# Fitting a minibinder to Bradysia odorant-binding protein 33

A phenylalanine is the only aromatic residue in a patch of leucines, prolines and other side chains on odorant-binding protein 33 from Bradysia. This patch is our target, and a 91-residue minibinder lays two helices across it.

Target sequence: MIFVFILFGFLTHTISTLKSDTFPPMNKVRKHYDIDRIAKVCYEKSGVDKSELHKFEVTEDLQHIPNSHAIKVYLRCFAELSEAVAPDSNKVLLPKFMKYFDDLTPAEQLIYLNMGKGCLGRVSKITDLLEYSYKIAVCGKRNDNEHFHIFY

Starting binder: SRRRRRRRRILIEIILVAAEIIAVLILQAQYREAGEAFIDDFRAEADDDDREEIEAVVDMFEEKMEEMLEEMDDVIDTLEDVLERLLRQLS

Predicted structure:
């Protein structure tokens, strides 16, 4: 029984090459984050078009990742309200994320660790708040486009 | 033959359990490496003013990482016990 679940997981991974349909685990995301409320506030703040956020999430063209001001405002707003960064600073906050992370399987945790690898160092000299949050998102997308997601 | 069919099923189960053990071992090695890399990345961005706060976060993450590694060890041990029982059914 256990072996069948592992083999099934391998098969679904090798078939799905554009976007994962099992990551992030939405039941765990919604347990720890009020993503609908945060998205509503950040849409109002940014004026971003949902189609631009969708394109950012799904594009395989890593040389033409959407970079409008509205996208950057949305991503920064979401990072602050989800408590991933401190308000008005580039200080990464982990306590809220660690509660979510602790609820994940080792395979799910590994995906996040690989997606984030090296990203803090890549943005360490960026002082602009919008660029900091944007470049972290771009870094994660470049590291693992299959599992990269935006909540919108 | 009934006996031959039974031995074939046991052999298939042995192969599947062995493959599962290998898969968990690979996951465990990748998880340990990725966890250590995260710790290194996070510490590298600490300055002297934030060091105590950073080390508290690192300690929290290390505790979680150790728990997950132990859970994977327990899964491996269980699978090895299953494998041993299957091997005995062939003897």
């Amino acid at each position: 029984m256990i072996f069948v679940f592992i083999l099934f997981g391998f098969l679904t991974h090798t078939i799905s090459t554009l976007k994962s349909d099992t990551f992030p685990p939405m039941n765990k995301v919604r347990k720890h984050y009020d993503i609908d409320r945060i998205a509503k506030v950040c849409y109002e703040k940014s004026g971003v078009d949902k189609s631009e956020l969708h394109k950012f999430e799904v594009t395989e063209d890593l040389q033409h990742i959407p970079n409008s001001h509205a996208i950057k405002v949305y991503l920064r707003c979401f990072a602050e309200l989800s408590e991933a960064v401190a308000p008005d600073s580039n200080k990464v906050l982990l306590p809220k994320f660690m509660k979510y992370f602790d609820d994940l399987t080792p395979a799910e945790q590994l995906i996040y660790l690989n997606m984030g690898k090296g990203c803090l160092g890549r943005v360490s000299k960026i002082t602009d708040l919008l660029e900091y949050s944007y470049k972290i998102a771009v870094c994660g997308k470049r590291n693992d486009n299959e599992h990269f997601h935006i909540f919108y | 033959s009934r006996r031959r069919r039974r031995r074939r099923r046991i052999l298939i189960e042995i192969i599947l359990v062995a493959a599962e053990i290998i898969a968990v071992l690979i996951l465990q090695a990748q998880y340990r490496e990725a966890g250590e890399a995260f710790i290194d990345d996070f510490r590298a961005e600490a300055d002297d003013d934030d060091r105590e706060e950073i080390e508290a976060v690192v300690d929290m993450f290390e505790e979680k990482m150790e728990e997950m590694l132990e859970e994977m060890d327990d899964v491996i041990d269980t699978l090895e016990d299953v494998l041993e029982r299957l091997l005995r059914q062939l003897s």

Nothing here is measured in a lab: the structures are computed, and each outcome reflects how a prediction model rates the interface. Every round alters the baseline, meaning the best design so far. Changes are always in the binder, and the residues they touch belong to the target.

## Around the target's P106 and L110

Q: Round 1 changes D to N at position 50 and M to F at position 68. The binder's D50, in a loop, grazes the target's K91, while M68 on helix 2 rests on P106. What happens?

A: The variant is predicted to bind more weakly and is dropped. N50 has no lasting contact, and F68 still rests on P106. The lost charge or the stiffer ring could be responsible.

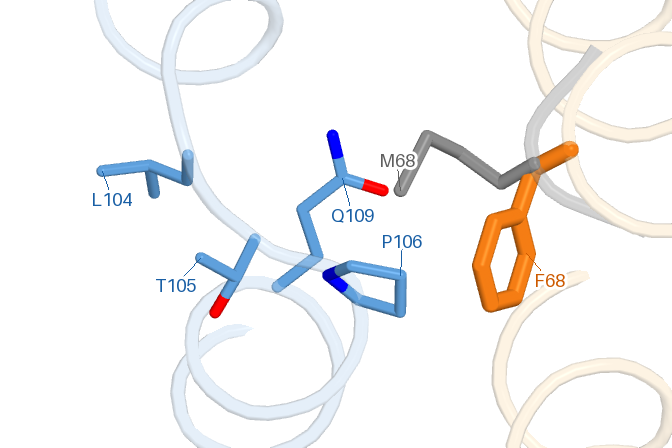
M to F at position 68 near target L104, T105, P106 and Q109, with the old side chain gray, the new one orange and the target blue. Here and below, any dashes link polar atoms that lie close in one sampled model; a bond that most other predictions lack is treated as absent in the text.

Q: Round 2 changes R to F at position 9, a helix 1 residue with no stable target contact. Does it matter?

A: Predicted binding is about the same, so the baseline stays. F9 finds no partner either, which probably explains why.

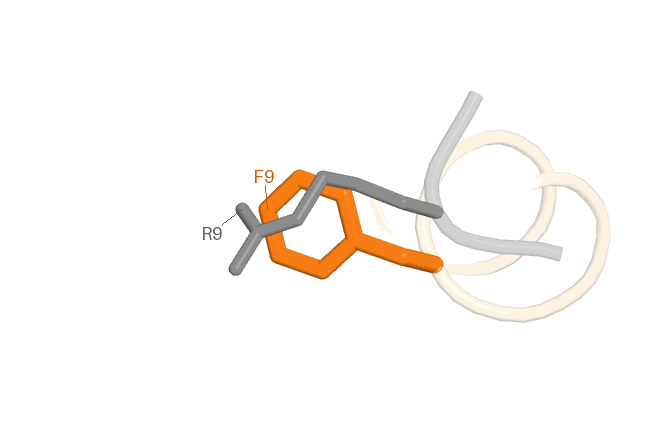
R to F at position 9, with no target residue near enough to draw.

Q: Round 3 changes Q to E at position 30, where helix 1 leans on the target's L110. What does a negative charge do here?

A: It makes little predicted difference and is not kept. E30 leans on L110 too, presumably through the carbon stem that E and Q share.

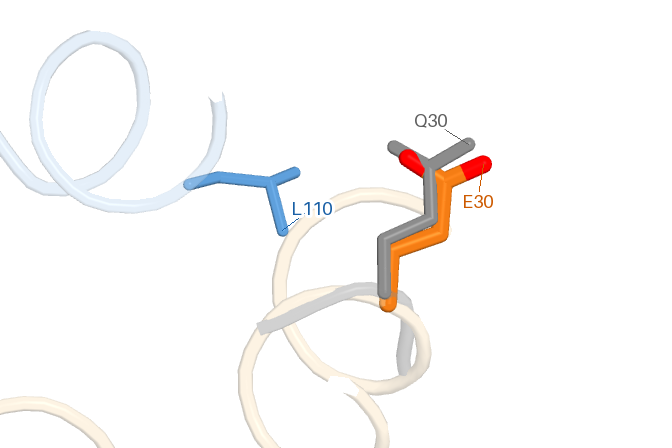
Q to E at position 30 beside target L110, with the old binder laid onto the new pose.

Q: Round 4 changes Y to Q at position 31 and F to Y at position 38, both on helix 1. Y31 hydrogen-bonds to the target's Q109 and lies against Q109 and L113, and F38 also meets L113. How does the pair fare?

A: It is predicted to bind much more weakly and is discarded. The model cannot place this binder reliably, so its contacts are unknown. Both changes add polarity beside L113, a plausible cost, though neither can be singled out.

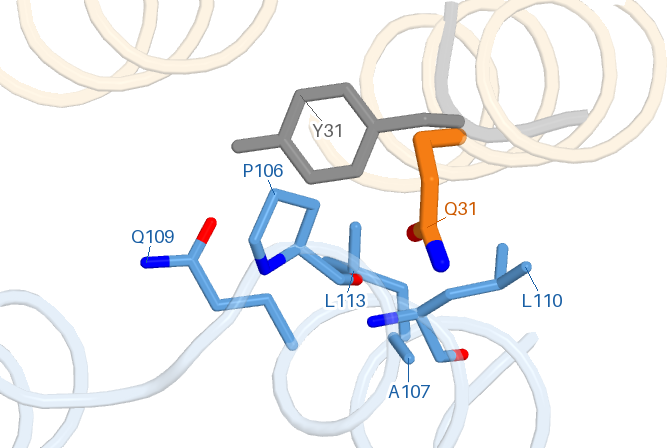
Y to Q at position 31 near target P106, A107, Q109, L110 and L113, with the variant laid onto the earlier pose.

Q: Round 5 changes A to P at position 37 and M to Q at position 68. A37 on helix 1 brushes the target's K117, and M68 sits against P106. What follows?

A: Weaker binding is predicted, and the baseline stands. Yet contacts grow: P37 presses on K117, Q68 keeps P106 and hydrogen-bonds to Q109, and the binder's F42 reaches V92. Proline tends to disrupt helices, which may outweigh these gains.

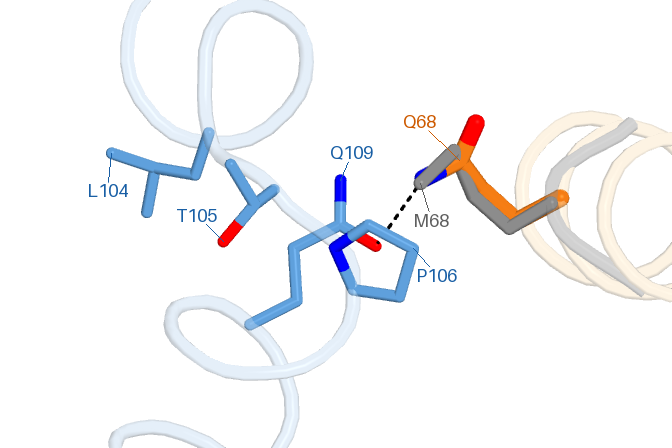
M to Q at position 68 near target L104, T105, P106 and Q109.

Q: Round 6 changes E to R at position 53 and M to R at position 68, both on helix 2. E53 forms a salt bridge with the target's K91, and M68 touches P106. What do two arginines bring?

A: This design is predicted to bind more tightly and becomes the baseline. R53 trades the salt bridge for a hydrogen bond to the V92 backbone, while R68 bonds to the backbone of D102 and L104. Arginine's reach and hydrogen-bond donors seem suited to exposed carbonyls, but either change could supply the gain.

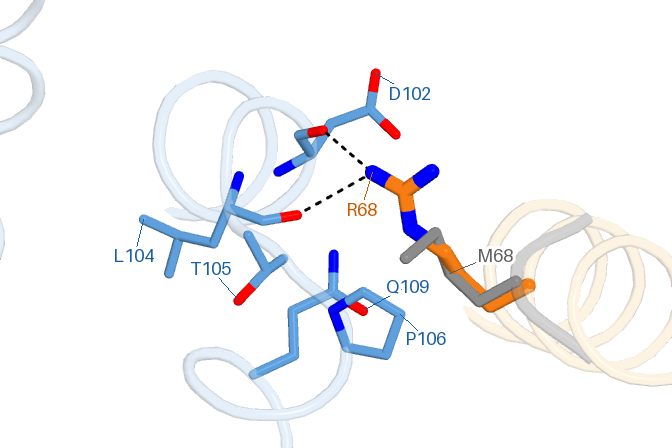
M to R at position 68 near target D102, L104, T105, P106 and Q109.

## Around the target's G118 to S124

Q: Round 7 changes E to H at position 45 and V to D at position 57. E45 on helix 1 lies against the target's L120, and V57 on helix 2 against L94. Which way does this go?

A: Tighter binding is predicted, and both changes carry forward. H45 covers L120, G121 and S124, and D57 still meets L94. The binder's D41 gives up its hydrogen bond to the G118 backbone and gains bonds to the C119 and L120 backbone, while A37 loses its packing on K117. A closer fit around L120 is the likely benefit, although D57's share is unknown.

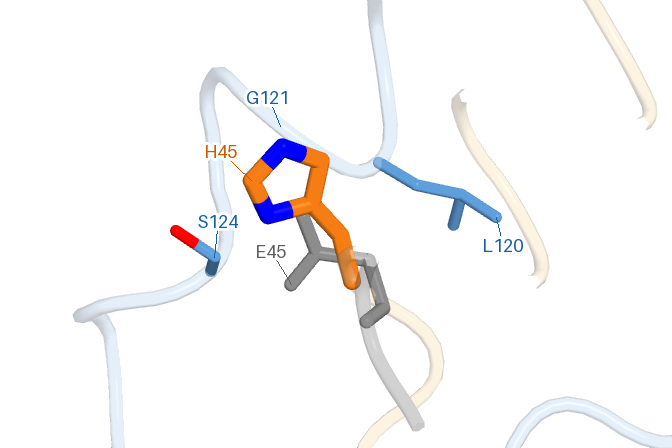
E to H at position 45 beside target L120, G121 and S124.

Q: Round 8 changes D to S at position 41 and H to R at position 45. D41 on helix 1 touches the target's G118 and L120 and hydrogen-bonds to the backbone from C119 to G121. H45 spans L120, G121 and S124. What is the effect?

A: The design is predicted to bind more weakly and is set aside. S41 holds no steady contact, and R45 keeps only L120 while adding a hydrogen bond to Y132. The binder's D48 also loses its salt bridge to K91. Serine is probably too short to replace a carboxylate gathering backbone NH groups, though R45 may contribute.

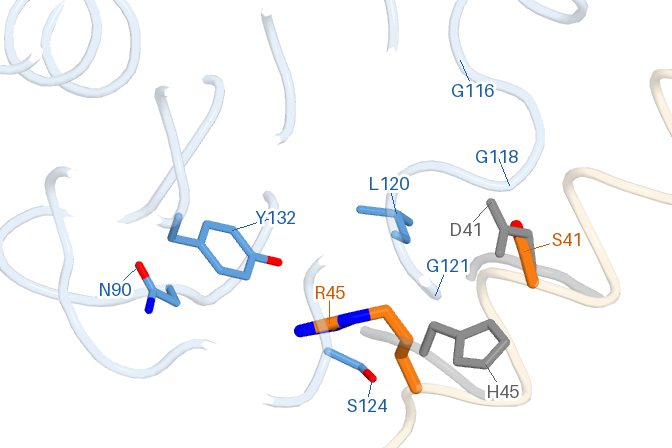
H to R at position 45 and D to S at position 41, with target N90, G116, G118, L120, G121, S124 and Y132.

## Along the rim of the interface

Q: Round 9 changes K to R at position 64 and R to Y at position 68. In the baseline, both helix 2 residues form salt bridges with the target's D102, and R68 also bonds to its backbone and touches P106. How does this compare?

A: Predicted binding weakens, so neither change stays. R64 preserves its salt bridge. Y68 keeps the backbone bond and P106 and adds a hydrogen bond to Q109, but it cannot pair charges with D102. That loss is a possible cause.

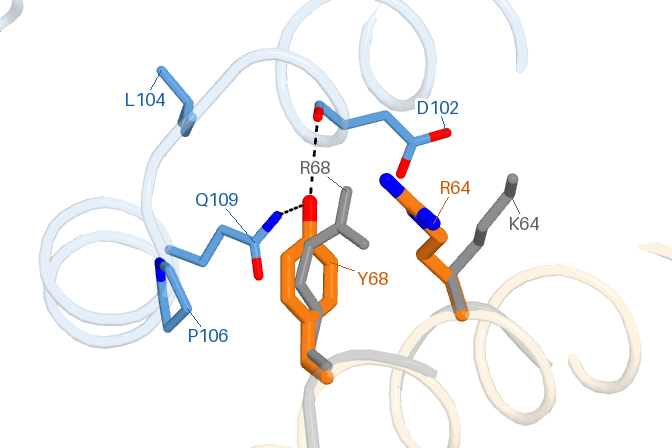
R to Y at position 68 and K to R at position 64 near target D102, L104, P106 and Q109, with the old binder laid onto the new pose.

Q: Round 10 changes M to L at position 72 and E to Q at position 80, both on helix 2. M72 just skims the target's P106, and E80 has no regular partner. What results?

A: The prediction is essentially level, and the baseline remains. L72 settles on P106, the binder's Y31 picks up L113, and Q80 stays unengaged. The added packing apparently counts for little.

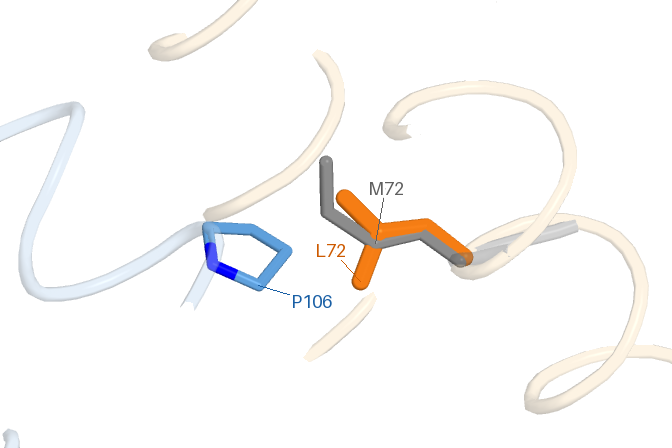
M to L at position 72 beside target P106, with the old binder laid onto the new pose.

Q: Round 11 changes H to A at position 45 and M to D at position 72. H45 lies over the target's L120, G121 and S124, and M72 skims P106. What do shorter side chains do?

A: The variant is predicted to bind more weakly and is left behind. A45 reaches only L120, and D72 still only skims P106. The binder's D41 shifts a backbone bond from C119 back to G118. Histidine may help seat this end of helix 1, but the new charge at 72 clouds that inference.

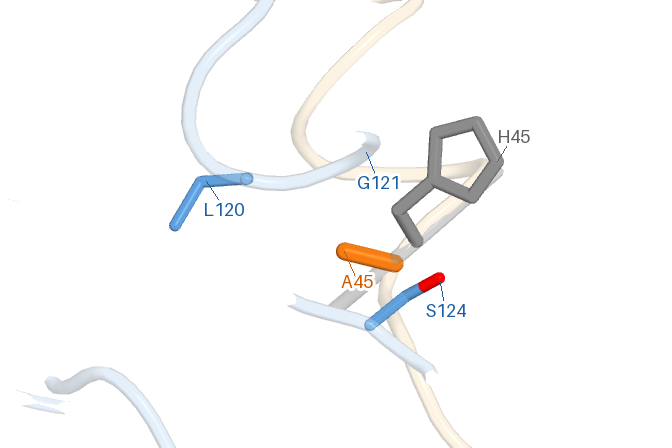
H to A at position 45 beside target L120, G121 and S124.

Q: Round 12 changes D to A at position 47 and E to D at position 67. D47, in the loop, lightly touches the target's N90 and K91, and E67 on helix 2 has no stable contact. Does binding shift?

A: No clear shift is predicted, and the baseline holds. A47 grazes K91, D67 remains free, and the binder's D48 loses its salt bridge to K91. That exposed charge pair seems dispensable.

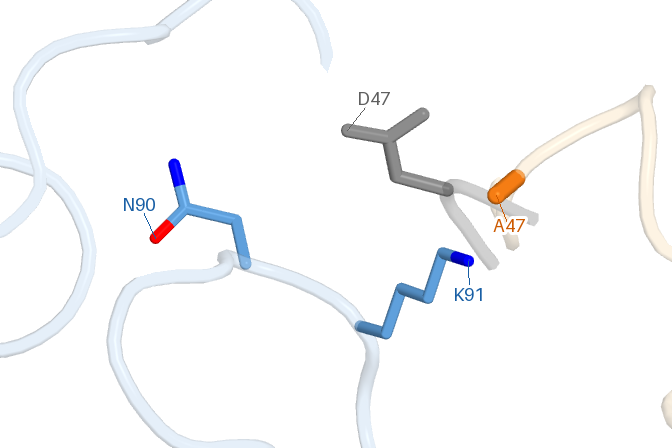
D to A at position 47 near target N90 and K91.

## The face from the target's M98 to L113

Q: Round 13 changes L to Y at position 27 and F to Y at position 61. L27 on helix 1 brushes the target's A107 and L110, while F61 on helix 2 nestles against M98, F101 and L113. How do two tyrosines fare?

A: Much weaker binding is predicted, and both are rejected. Y27 sits more fully on A107 and L110, but Y61 loses L113, and the binder's R68 loses its salt bridge to D102. A hydroxyl may be costly in this greasy hollow, although Y27 could share the blame.

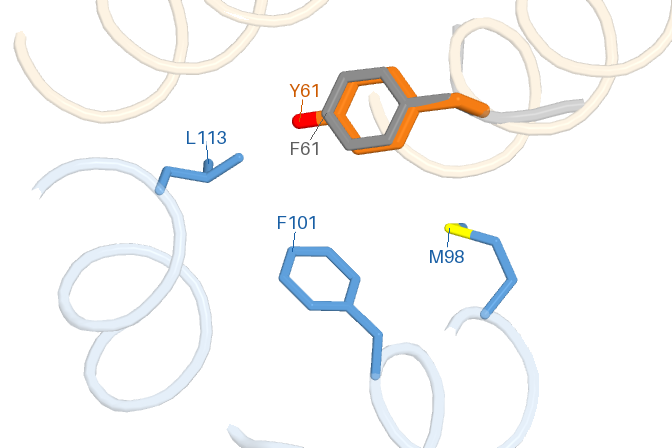
F to Y at position 61 among target M98, F101 and L113.

Q: Round 14 changes Q to K at position 30, which leans on the target's L110. What about a positive charge?

A: Binding is expected to stay about the same, so Q30 remains. K30 touches L110 just as Q and E do, suggesting that the charge at the tip hardly matters.

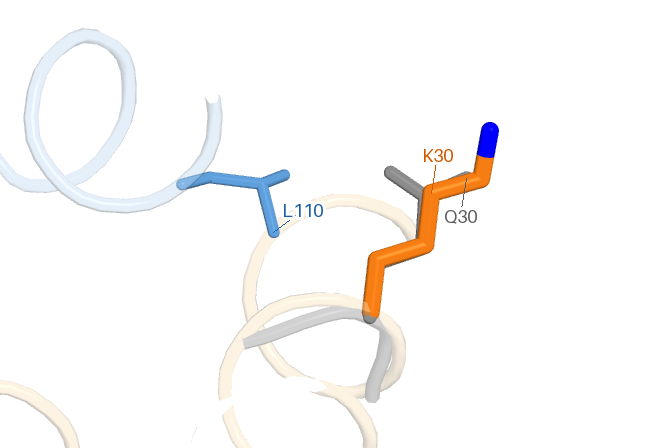
Q to K at position 30 beside target L110.

Q: Round 15 changes Y to A at position 31. In the baseline, Y31 lies on the target's P106 and Q109 and hydrogen-bonds to Q109. What happens without the ring?

A: The design is predicted to bind more weakly, and Y31 stays. A31 makes only glancing contact with L110. Packing and the hydrogen bond vanish together, so either could explain the loss.

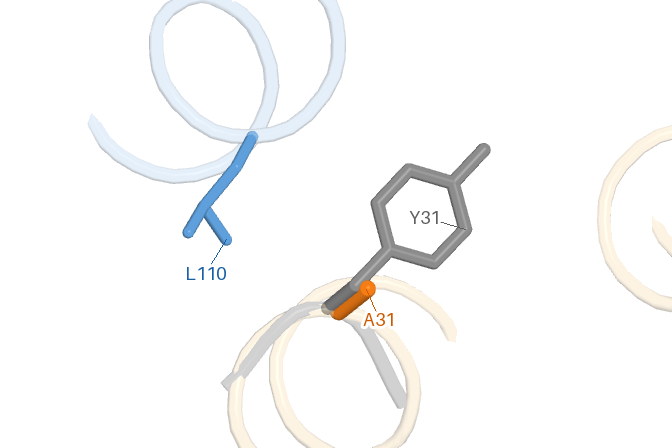
Y to A at position 31 beside target L110, with the old binder laid onto the new pose.

Q: Round 16 changes D to P at position 47 and F to H at position 61. D47 grazes the target's N90 and K91, and F61 contacts M98, F101 and L113. What is the outcome?

A: The model predicts weaker binding, and the baseline is kept. P47 has no lasting contact. H61, like Y61, loses L113, and the binder's R68 again loses its salt bridge. A polar ring seems ill suited here, though proline may also disturb the loop.

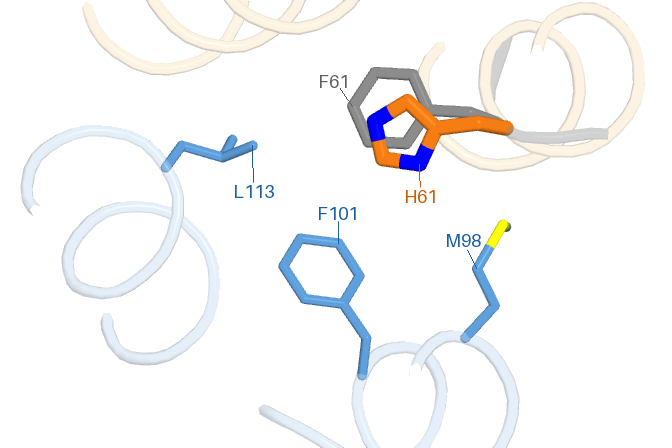
F to H at position 61 among target M98, F101 and L113.

Q: Round 17 changes Y to L at position 31, whose ring rests on the target's P106 and Q109 and whose hydroxyl bonds to Q109. How does leucine compare?

A: It is predicted to bind more tightly and becomes the baseline. L31 fits against P106, Q109 and L110. The binder's L27 now settles on P106 and A107, and M60 on L94, although R68 loses its salt bridge. Snug nonpolar packing apparently outweighs the hydrogen bond to Q109.

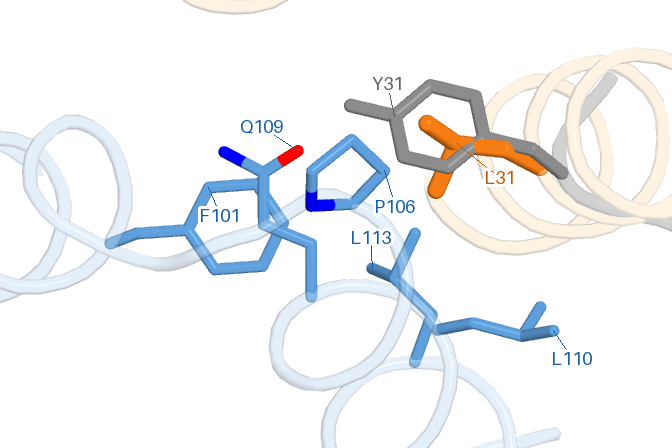
Y to L at position 31 among target F101, P106, Q109, L110 and L113.

Q: Round 18 changes L to F at position 31, where leucine touches the target's P106, Q109 and L110. What does a purely nonpolar ring do?

A: Predicted binding is weaker, so L31 is retained. F31 meets Q109 and L113 but misses P106 and L110. The binder's L27 loses A107, and M65 loses F101. Since leucine also outperforms tyrosine and alanine, shape and size appear to matter as well as greasiness.

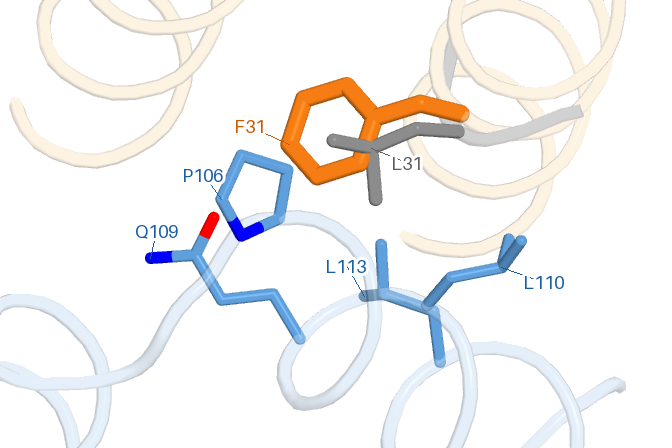
L to F at position 31 near target P106, Q109, L110 and L113, with the old binder laid onto the new pose.

## The whole interface

The best design comes from round 17 and carries five changes: Y to L at position 31, E to H at 45, E to R at 53, V to D at 57 and M to R at 68. It is predicted to bind much more tightly than the starting binder, and its interface is modelled with confidence.

Final binder: SRRRRRRRRILIEIILVAAEIIAVLILQAQLREAGEAFIDDFRAHADDDDRERIEADVDMFEEKMEERLEEMDDVIDTLEDVLERLLRQLS

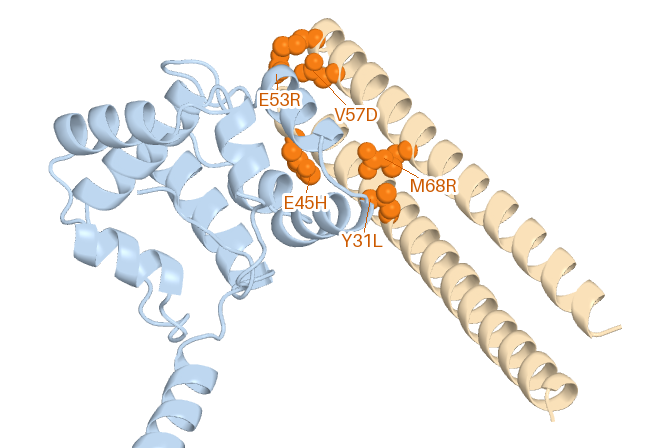
The final complex, with the target pale blue, the binder pale orange and the side chains that differ from the start as orange spheres.

The predictions favor a nonpolar center. The clearest preference is for a medium, branched side chain at binder position 31, with leucine against the target's P106, Q109 and L110. The binder's F61 covers M98, F101 and L113, while F38 and F42 cover the stretch of surface formed by L94, L113 and L120.

At the edges, the favored designs hydrogen-bond to the target's backbone. The binder's D41 engages C119 to G121 with H45 alongside, and R68 engages D102 and L104, while K64 pairs with D102's charge. These preferences are less certain because they come from paired changes, and the contributions of R53 and D57 remain unresolved.

Position 30 tolerates either charge, and positions 9, 67 and 80 appear to matter little. The predictions argue against alanine or an aromatic ring at 31 and, more tentatively, against polar rings at 38 or 61, short side chains at 41 or 45, and proline within helix 1.